Interviewer: The target is a bacterial PIN domain-containing protein.

Target sequence: MFFSAASLWEISIKAARHPDTFKVDPRRMRRNLLNNGWLELPVTSEHGVATFDLPQIHKDPFDRILVAQAMVEGFALLTADAVLATYGSPVVEV

Starting minibinder: QFVILEPKFSKGNEVEYVFAMALVLVMTFGLEKSEEEIKKRLRKRAKGFPEKLLEEAEEFIKEAVKILKSEDDSVNKILKLMKKYIERFLQ

Predicted complex (target, then binder):
């Protein structure tokens, strides 16, 4: 299983902005994922450029980079977010 | 939102893929929905996967939701639990 560096970056922003209501420590999350055999997917310039070709379904830059990473790397992006799933392949709604 | 990147489904990653689906559901809905609602959603989304695999993923969901609702450090424990289920099934 893979996790994106962009997902941890988003968590860091949310935890910093909402410390009383969003109590996820991104450092602990990363450590727990790595210790359980998850692989980290770094964000590259190829991923950044790939966002240019995405339809304008959603403005959230984290959603866009996650979809772009899945497209470039040939991965499925598994999510329960129905709005994100409107991208279609490679997004898989669960 | 909780999301997972996984190689596209193939017969070679079937087990990891189903448990990835289960993990997304637990992490997204485990505090909001009943265990039964989560299992029903897994069955709907994972149609066509082997019945034994789906049964094991449902047992994982049951244990993981319990951990999520009642324990500190629940994410680490859930990740360890999922690893045990996958390893047992693949051996």

Designer: All structures and binding changes here are computed predictions, not measurements.

Interviewer: The first step is A to V at position 20, a binder helix residue resting against target M1. Is that expected to enhance or reduce affinity?

Designer: Expected to reduce it. Valine keeps that contact, and binder E16 gains a hydrogen bond to M1's backbone, so the contacts don't explain the drop. Perhaps branched valine suits the helix less well than alanine.

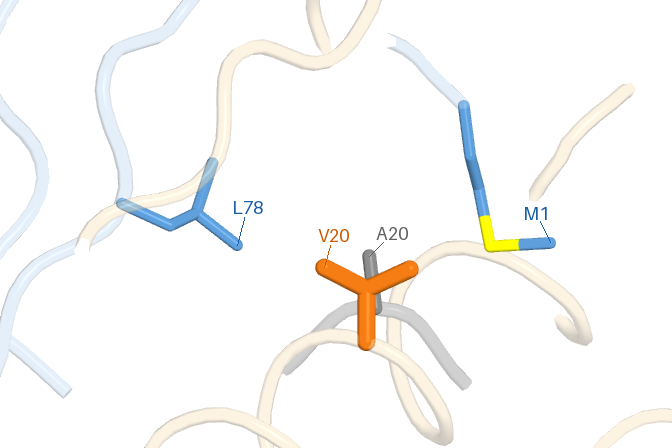
A to V at binder position 20 near target M1 and L78, with the old side chain gray, the new one orange and target residues blue. In every panel, a dashed line is a polar contact in that particular model; only those that persist from model to model count as bonds in the text.

Interviewer: In the same helix, M21 touches target V94. Is M to I at position 21 bad news for binding?

Designer: Yes, predicted binding suffers. Isoleucine still reaches V94 and binder R45 gains a hydrogen bond to its backbone, but binder V24 loses target L78. The stiffer side chain may disturb how the helix sits.

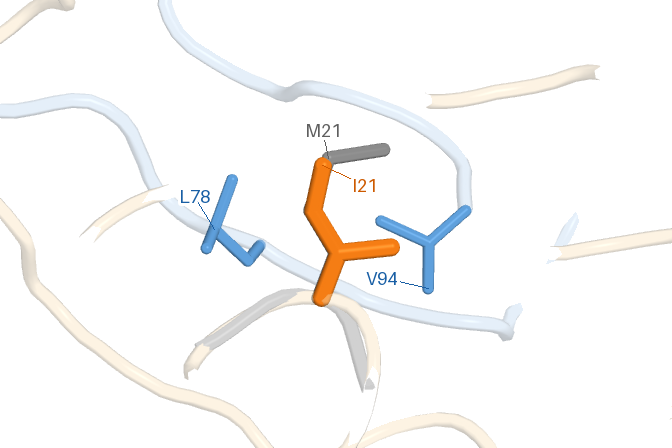
M to I at position 21, with target L78 and V94.

Interviewer: The binder's strand residue L5 hydrogen-bonds backbone to backbone with target F2 and nestles among F2, S4, A70, F75 and L77. Would L to V at position 5 improve on the baseline, our best design so far?

Designer: No, it's a predicted setback. The backbone bond survives, but valine's side chain reaches only target F75. It is probably too short to fill this largely hydrophobic pocket.

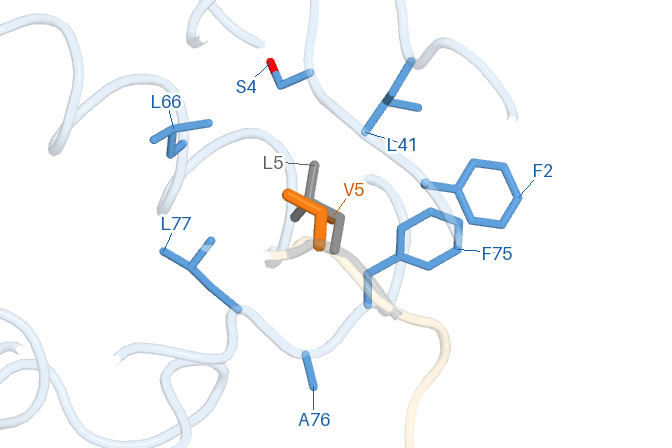
L to V at position 5, with target F2, S4, F75 and L77.

Interviewer: Binder V75, in the last helix, touches target M29. Is binding preserved, improved or reduced after V to T at position 75?

Designer: Preserved, in the prediction. Threonine has a similar shape and keeps the M29 contact, so this spot seems to tolerate a hydroxyl.

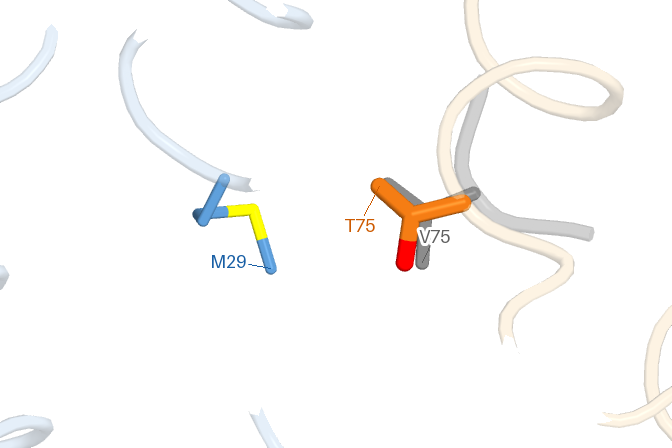
V to T at position 75, with target M29.

Interviewer: Binder I4 lies against target W38 and pairs its backbone with L78. Should I to V at position 4 enhance or reduce affinity?

Designer: Neither is expected. Valine retains both interactions and also touches target M1. Both residues are branched hydrophobes suited to strands, which likely makes them interchangeable here.

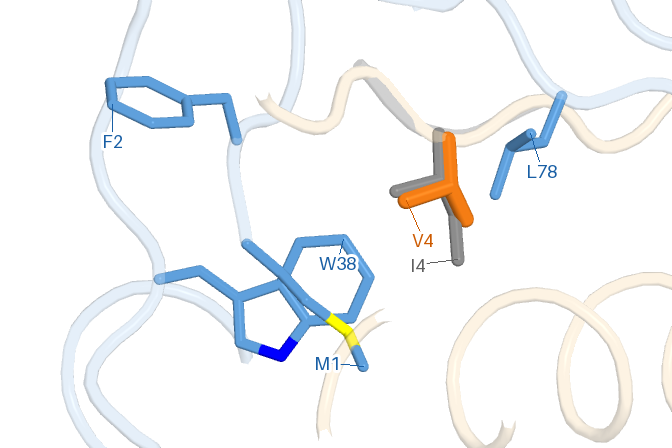
I to V at position 4, with target M1, W38 and L78.

Interviewer: Binder L23 also leans on target W38, from the first helix. Does L to A at position 23 spell trouble?

Designer: Yes, modelled binding weakens. Alanine has no stable target contact. Binder N76 and K80 also lose their hydrogen bonds to target N36, with N76 switching to N32. Leucine's bulk probably covers the tryptophan and steadies the neighboring helix.

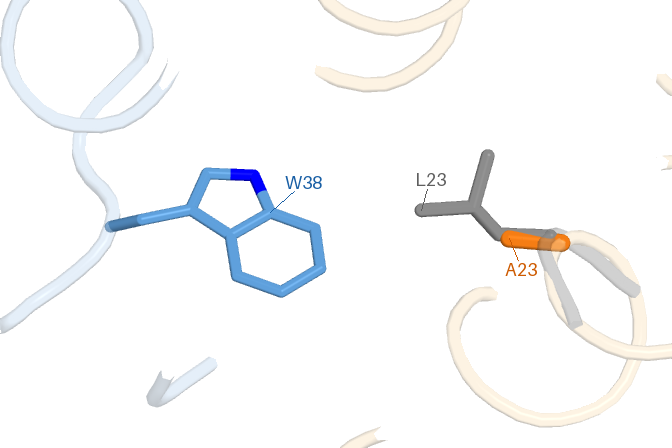
L to A at position 23, with target W38.

Interviewer: Binder K80 makes that bond to target N36 through its backbone. Would K to A at position 80 give us a better binder?

Designer: No, it's predicted to be a lateral move. Alanine makes the same backbone bond, so the lysine side chain appears dispensable.

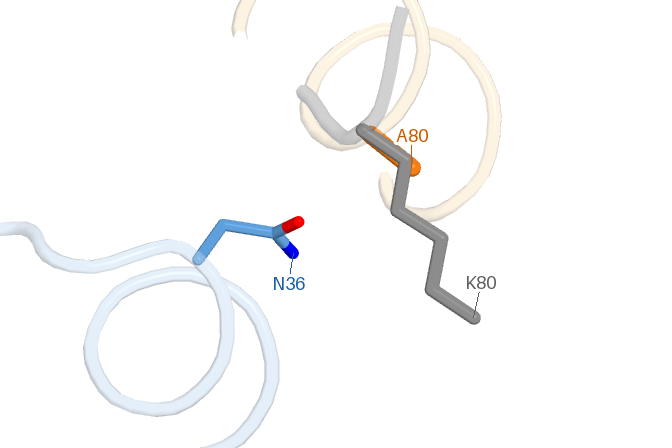
K to A at position 80, with target N36.

Interviewer: Back on the binder's strand, E6 touches target M1 and forms a backbone hydrogen bond with A76. Does binding hold, rise or fall with E to P at position 6?

Designer: It's predicted to fall. Proline touches A76 but loses the bond, while binder V3 loses target T79 and binder L5 loses target S4 and A70. Proline has no amide hydrogen to donate, which probably loosens the strand pairing.

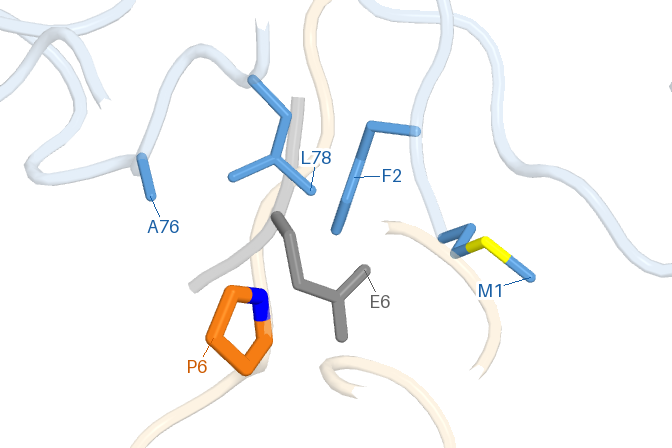
E to P at position 6, with target M1, F2, A76 and L78.

Interviewer: Binder V3, just before the strand, contacts target L66, L77 and T79. Is V to H at position 3 expected to raise or lower affinity?

Designer: Neither. Histidine hydrogen-bonds to target D63 and T79, keeps L66 and trades L77 for L84. The new bonds may merely repay the cost of taking polar groups out of water.

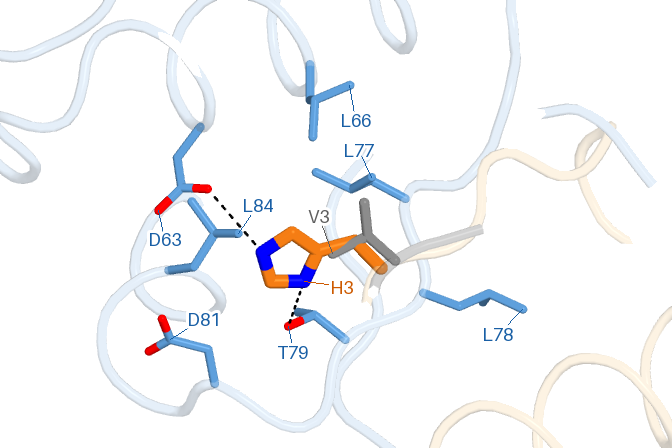
V to H at position 3, with target D63, L66, L77, T79 and L84.

Interviewer: Binder F19, in the first helix, only grazes target M1. Is F to Y at position 19 bad news?

Designer: No, the prediction is neutral. Tyrosine's contact with M1 is just as faint, and its hydroxyl apparently adds nothing to the interface.

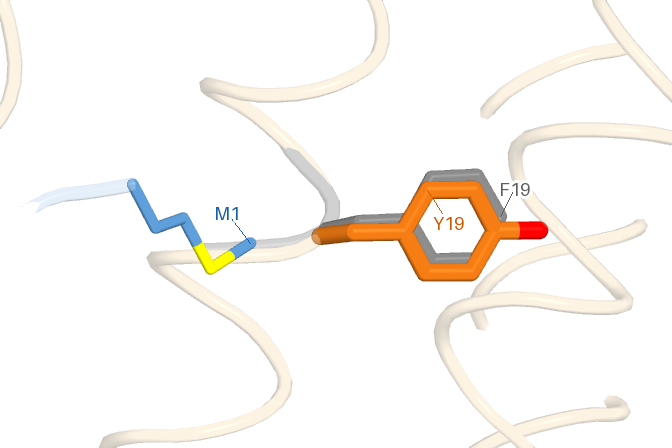
F to Y at position 19, with target M1.

Interviewer: The binder's own F2, in its opening loop, brushes target W38, L78 and T79. Would F to V at position 2 be an upgrade?

Designer: No, predicted binding stays about level. Valine lightly touches target L78, T79 and A80, while binder V3 loses T79. The aromatic ring seems unnecessary.

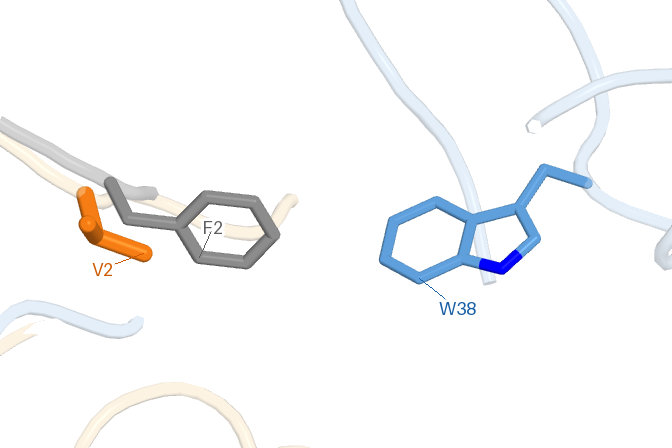
F to V at position 2, with target W38.

Interviewer: The baseline still has L5 among target F2, S4, A70, F75 and L77. Is binding preserved, improved or reduced after L to F at position 5?

Designer: Improved, by the prediction, and this becomes the baseline. Phenylalanine keeps those contacts and the backbone bond, adding target F3, L41, L66 and Q69. Binder I4 gains target M1, though binder V3, K8 and V24 lose target T79, G74 and V94, respectively. Taken with the valine result, this suggests a roomy pocket that rewards being filled.

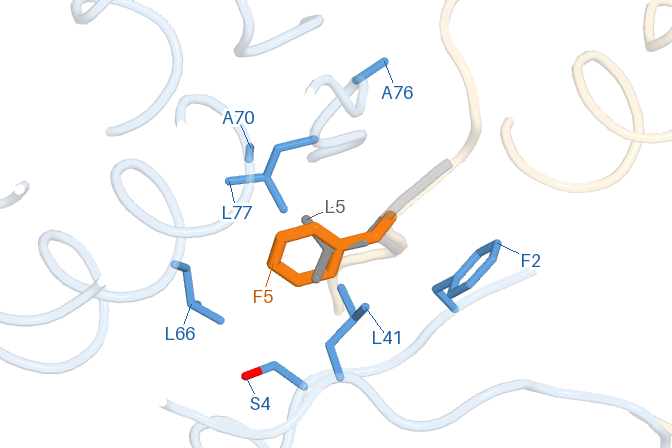
L to F at position 5, with target F2, S4, L41, L66, A70 and L77.

Interviewer: Binder E16, in the first helix, has only a glancing contact with target M1. Should E to D at position 16 strengthen or weaken binding?

Designer: It's expected to weaken it. Aspartate still skims M1 and binder V24 regains target V94, so the contacts offer no explanation. Aspartate's poorer fit to helices might matter.

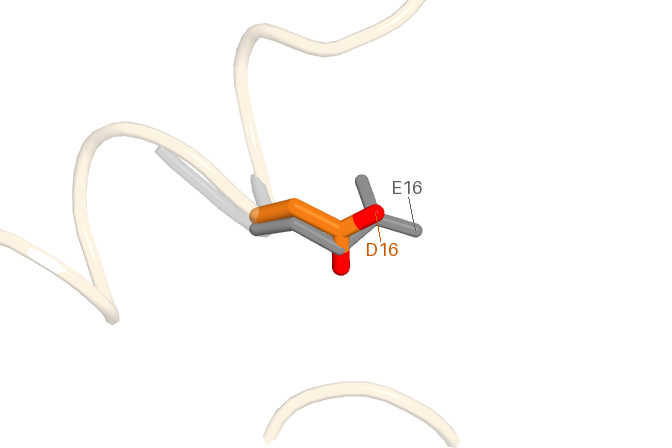
E to D at position 16, with no target residue near enough to draw.

Interviewer: Binder F2 remains, with its light touch on target W38, L78 and T79. Does F to Q at position 2 hurt?

Designer: Yes, predicted binding suffers badly. Glutamine only grazes target F22. Binder I4, F5 and V24 lose target M1, A70 and L78, respectively, though V24 regains target V94 and binder K83 reaches target N36. Since valine is tolerated on the earlier baseline, a hydrophobic side chain here may help hold the binder's opening segment in place.

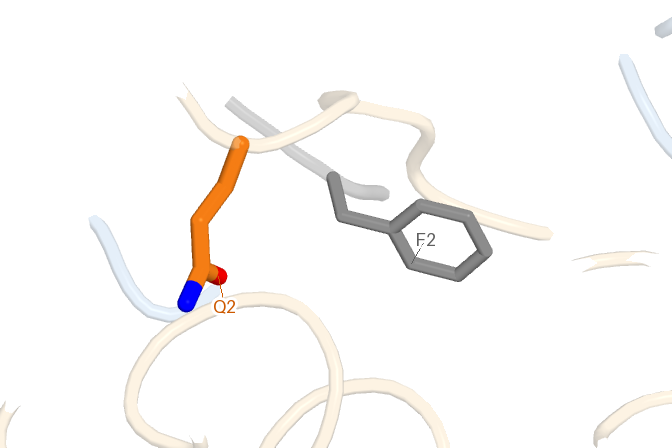
F to Q at position 2, with the old binder overlaid on the new pose and no target residue near enough to draw.

Interviewer: Binder E6 still touches target M1 and pairs with A76. Would E to L at position 6 beat the baseline?

Designer: Yes, it's a predicted improvement, and we carry it forward alongside F5. Leucine keeps the A76 backbone bond and trades M1 for target L78, while binder P7 loses target F2. Unlike proline, it preserves strand pairing, and it probably suits this greasy surface better than charged glutamate.

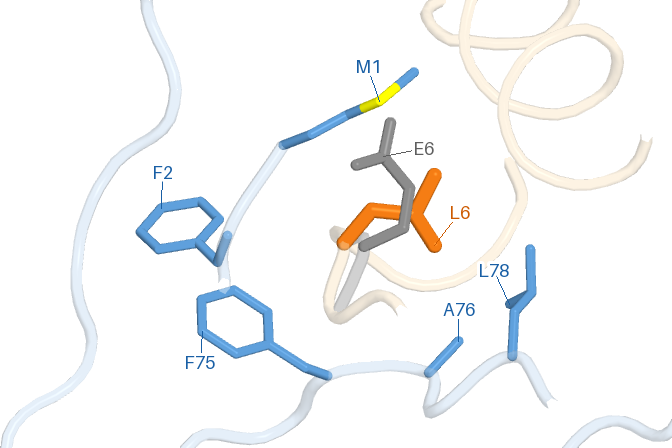
E to L at position 6, with target M1, F2, F75, A76 and L78.

Interviewer: Binder E55, in the third helix, has no lasting target contact. Does binding hold, rise or fall with E to K at position 55?

Designer: It's predicted to hold. Lysine also stays clear of the target, which is likely why reversing the charge matters little. Elsewhere, binder F5 picks up a contact with target F3.

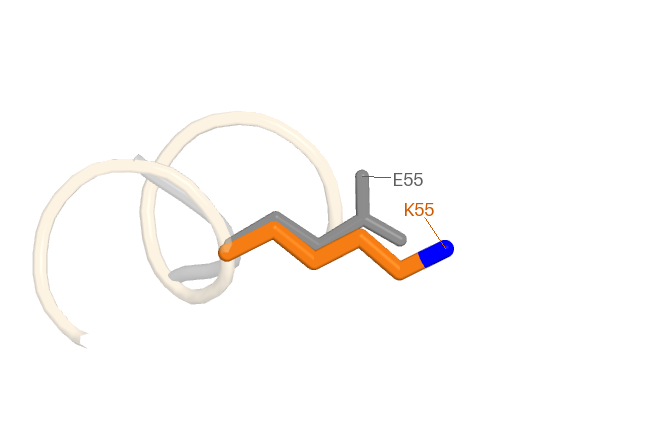
E to K at position 55, with no target residue near enough to draw.

Interviewer: Binder V75 still sits against target M29. Is V to F at position 75 expected to enhance or reduce affinity?

Designer: Neither. Phenylalanine keeps M29 and adds target L33 without evident benefit. With threonine also neutral, this position seems tolerant of both size and polarity.

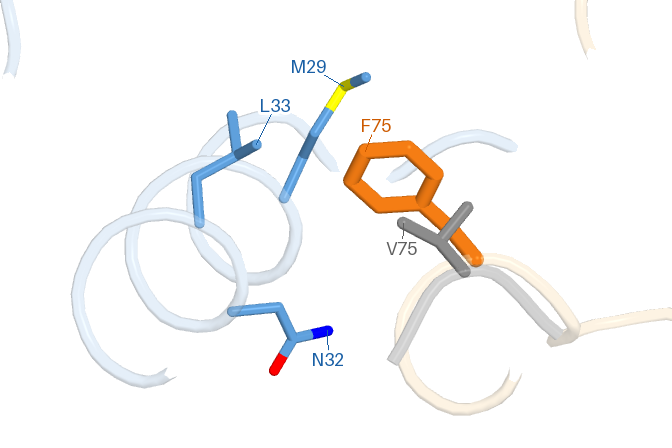
V to F at position 75, with target M29, N32 and L33.

Interviewer: Which design comes out best?

Designer: The one with two mutations, L to F at position 5 and E to L at position 6. It has a confidently modelled interface and is predicted to bind better than the start.

Final sequence: QFVIFLPKFSKGNEVEYVFAMALVLVMTFGLEKSEEEIKKRLRKRAKGFPEKLLEEAEEFIKEAVKILKSEDDSVNKILKLMKKYIERFLQ

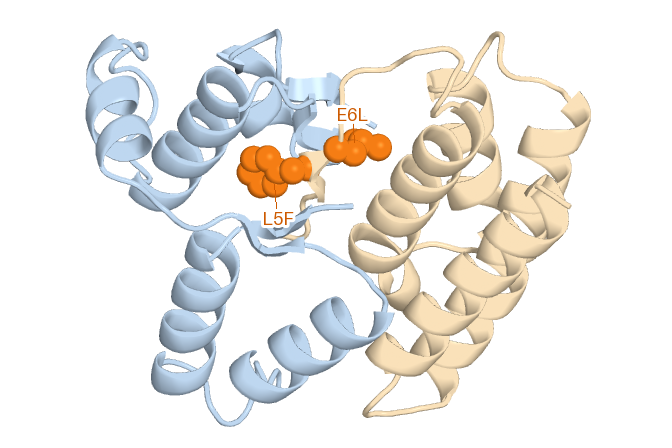
The final complex, with the target pale blue, the binder pale orange and the side chains changed from the start as orange spheres.

Interviewer: So what does this target want from a binder?

Designer: The predictions favor a strand at binder positions 4 to 6, pairing its backbone with target L78, F2 and A76. They prefer a branched hydrophobe at 4, a large aromatic ring at 5 to fill the pocket around target L66, A70 and L77, and leucine at 6 against target L78. Position 2 does best kept hydrophobic.

In the binder's first helix, they favor alanine at 20, methionine at 21 and leucine at 23, facing target M1, V94 and W38, respectively, plus glutamate at 16. Binder R41 and R45 form salt bridges with target E93, and binder N76 and L79 meet target N32 and N36, though those positions are untested. Binder positions 3, 19, 55, 75 and 80 tolerate the substitutions tried.

The predictions argue against shrinking binder residue 5 or 23, and against proline at 6, valine at 20, isoleucine at 21, aspartate at 16 and, above all, glutamine at 2.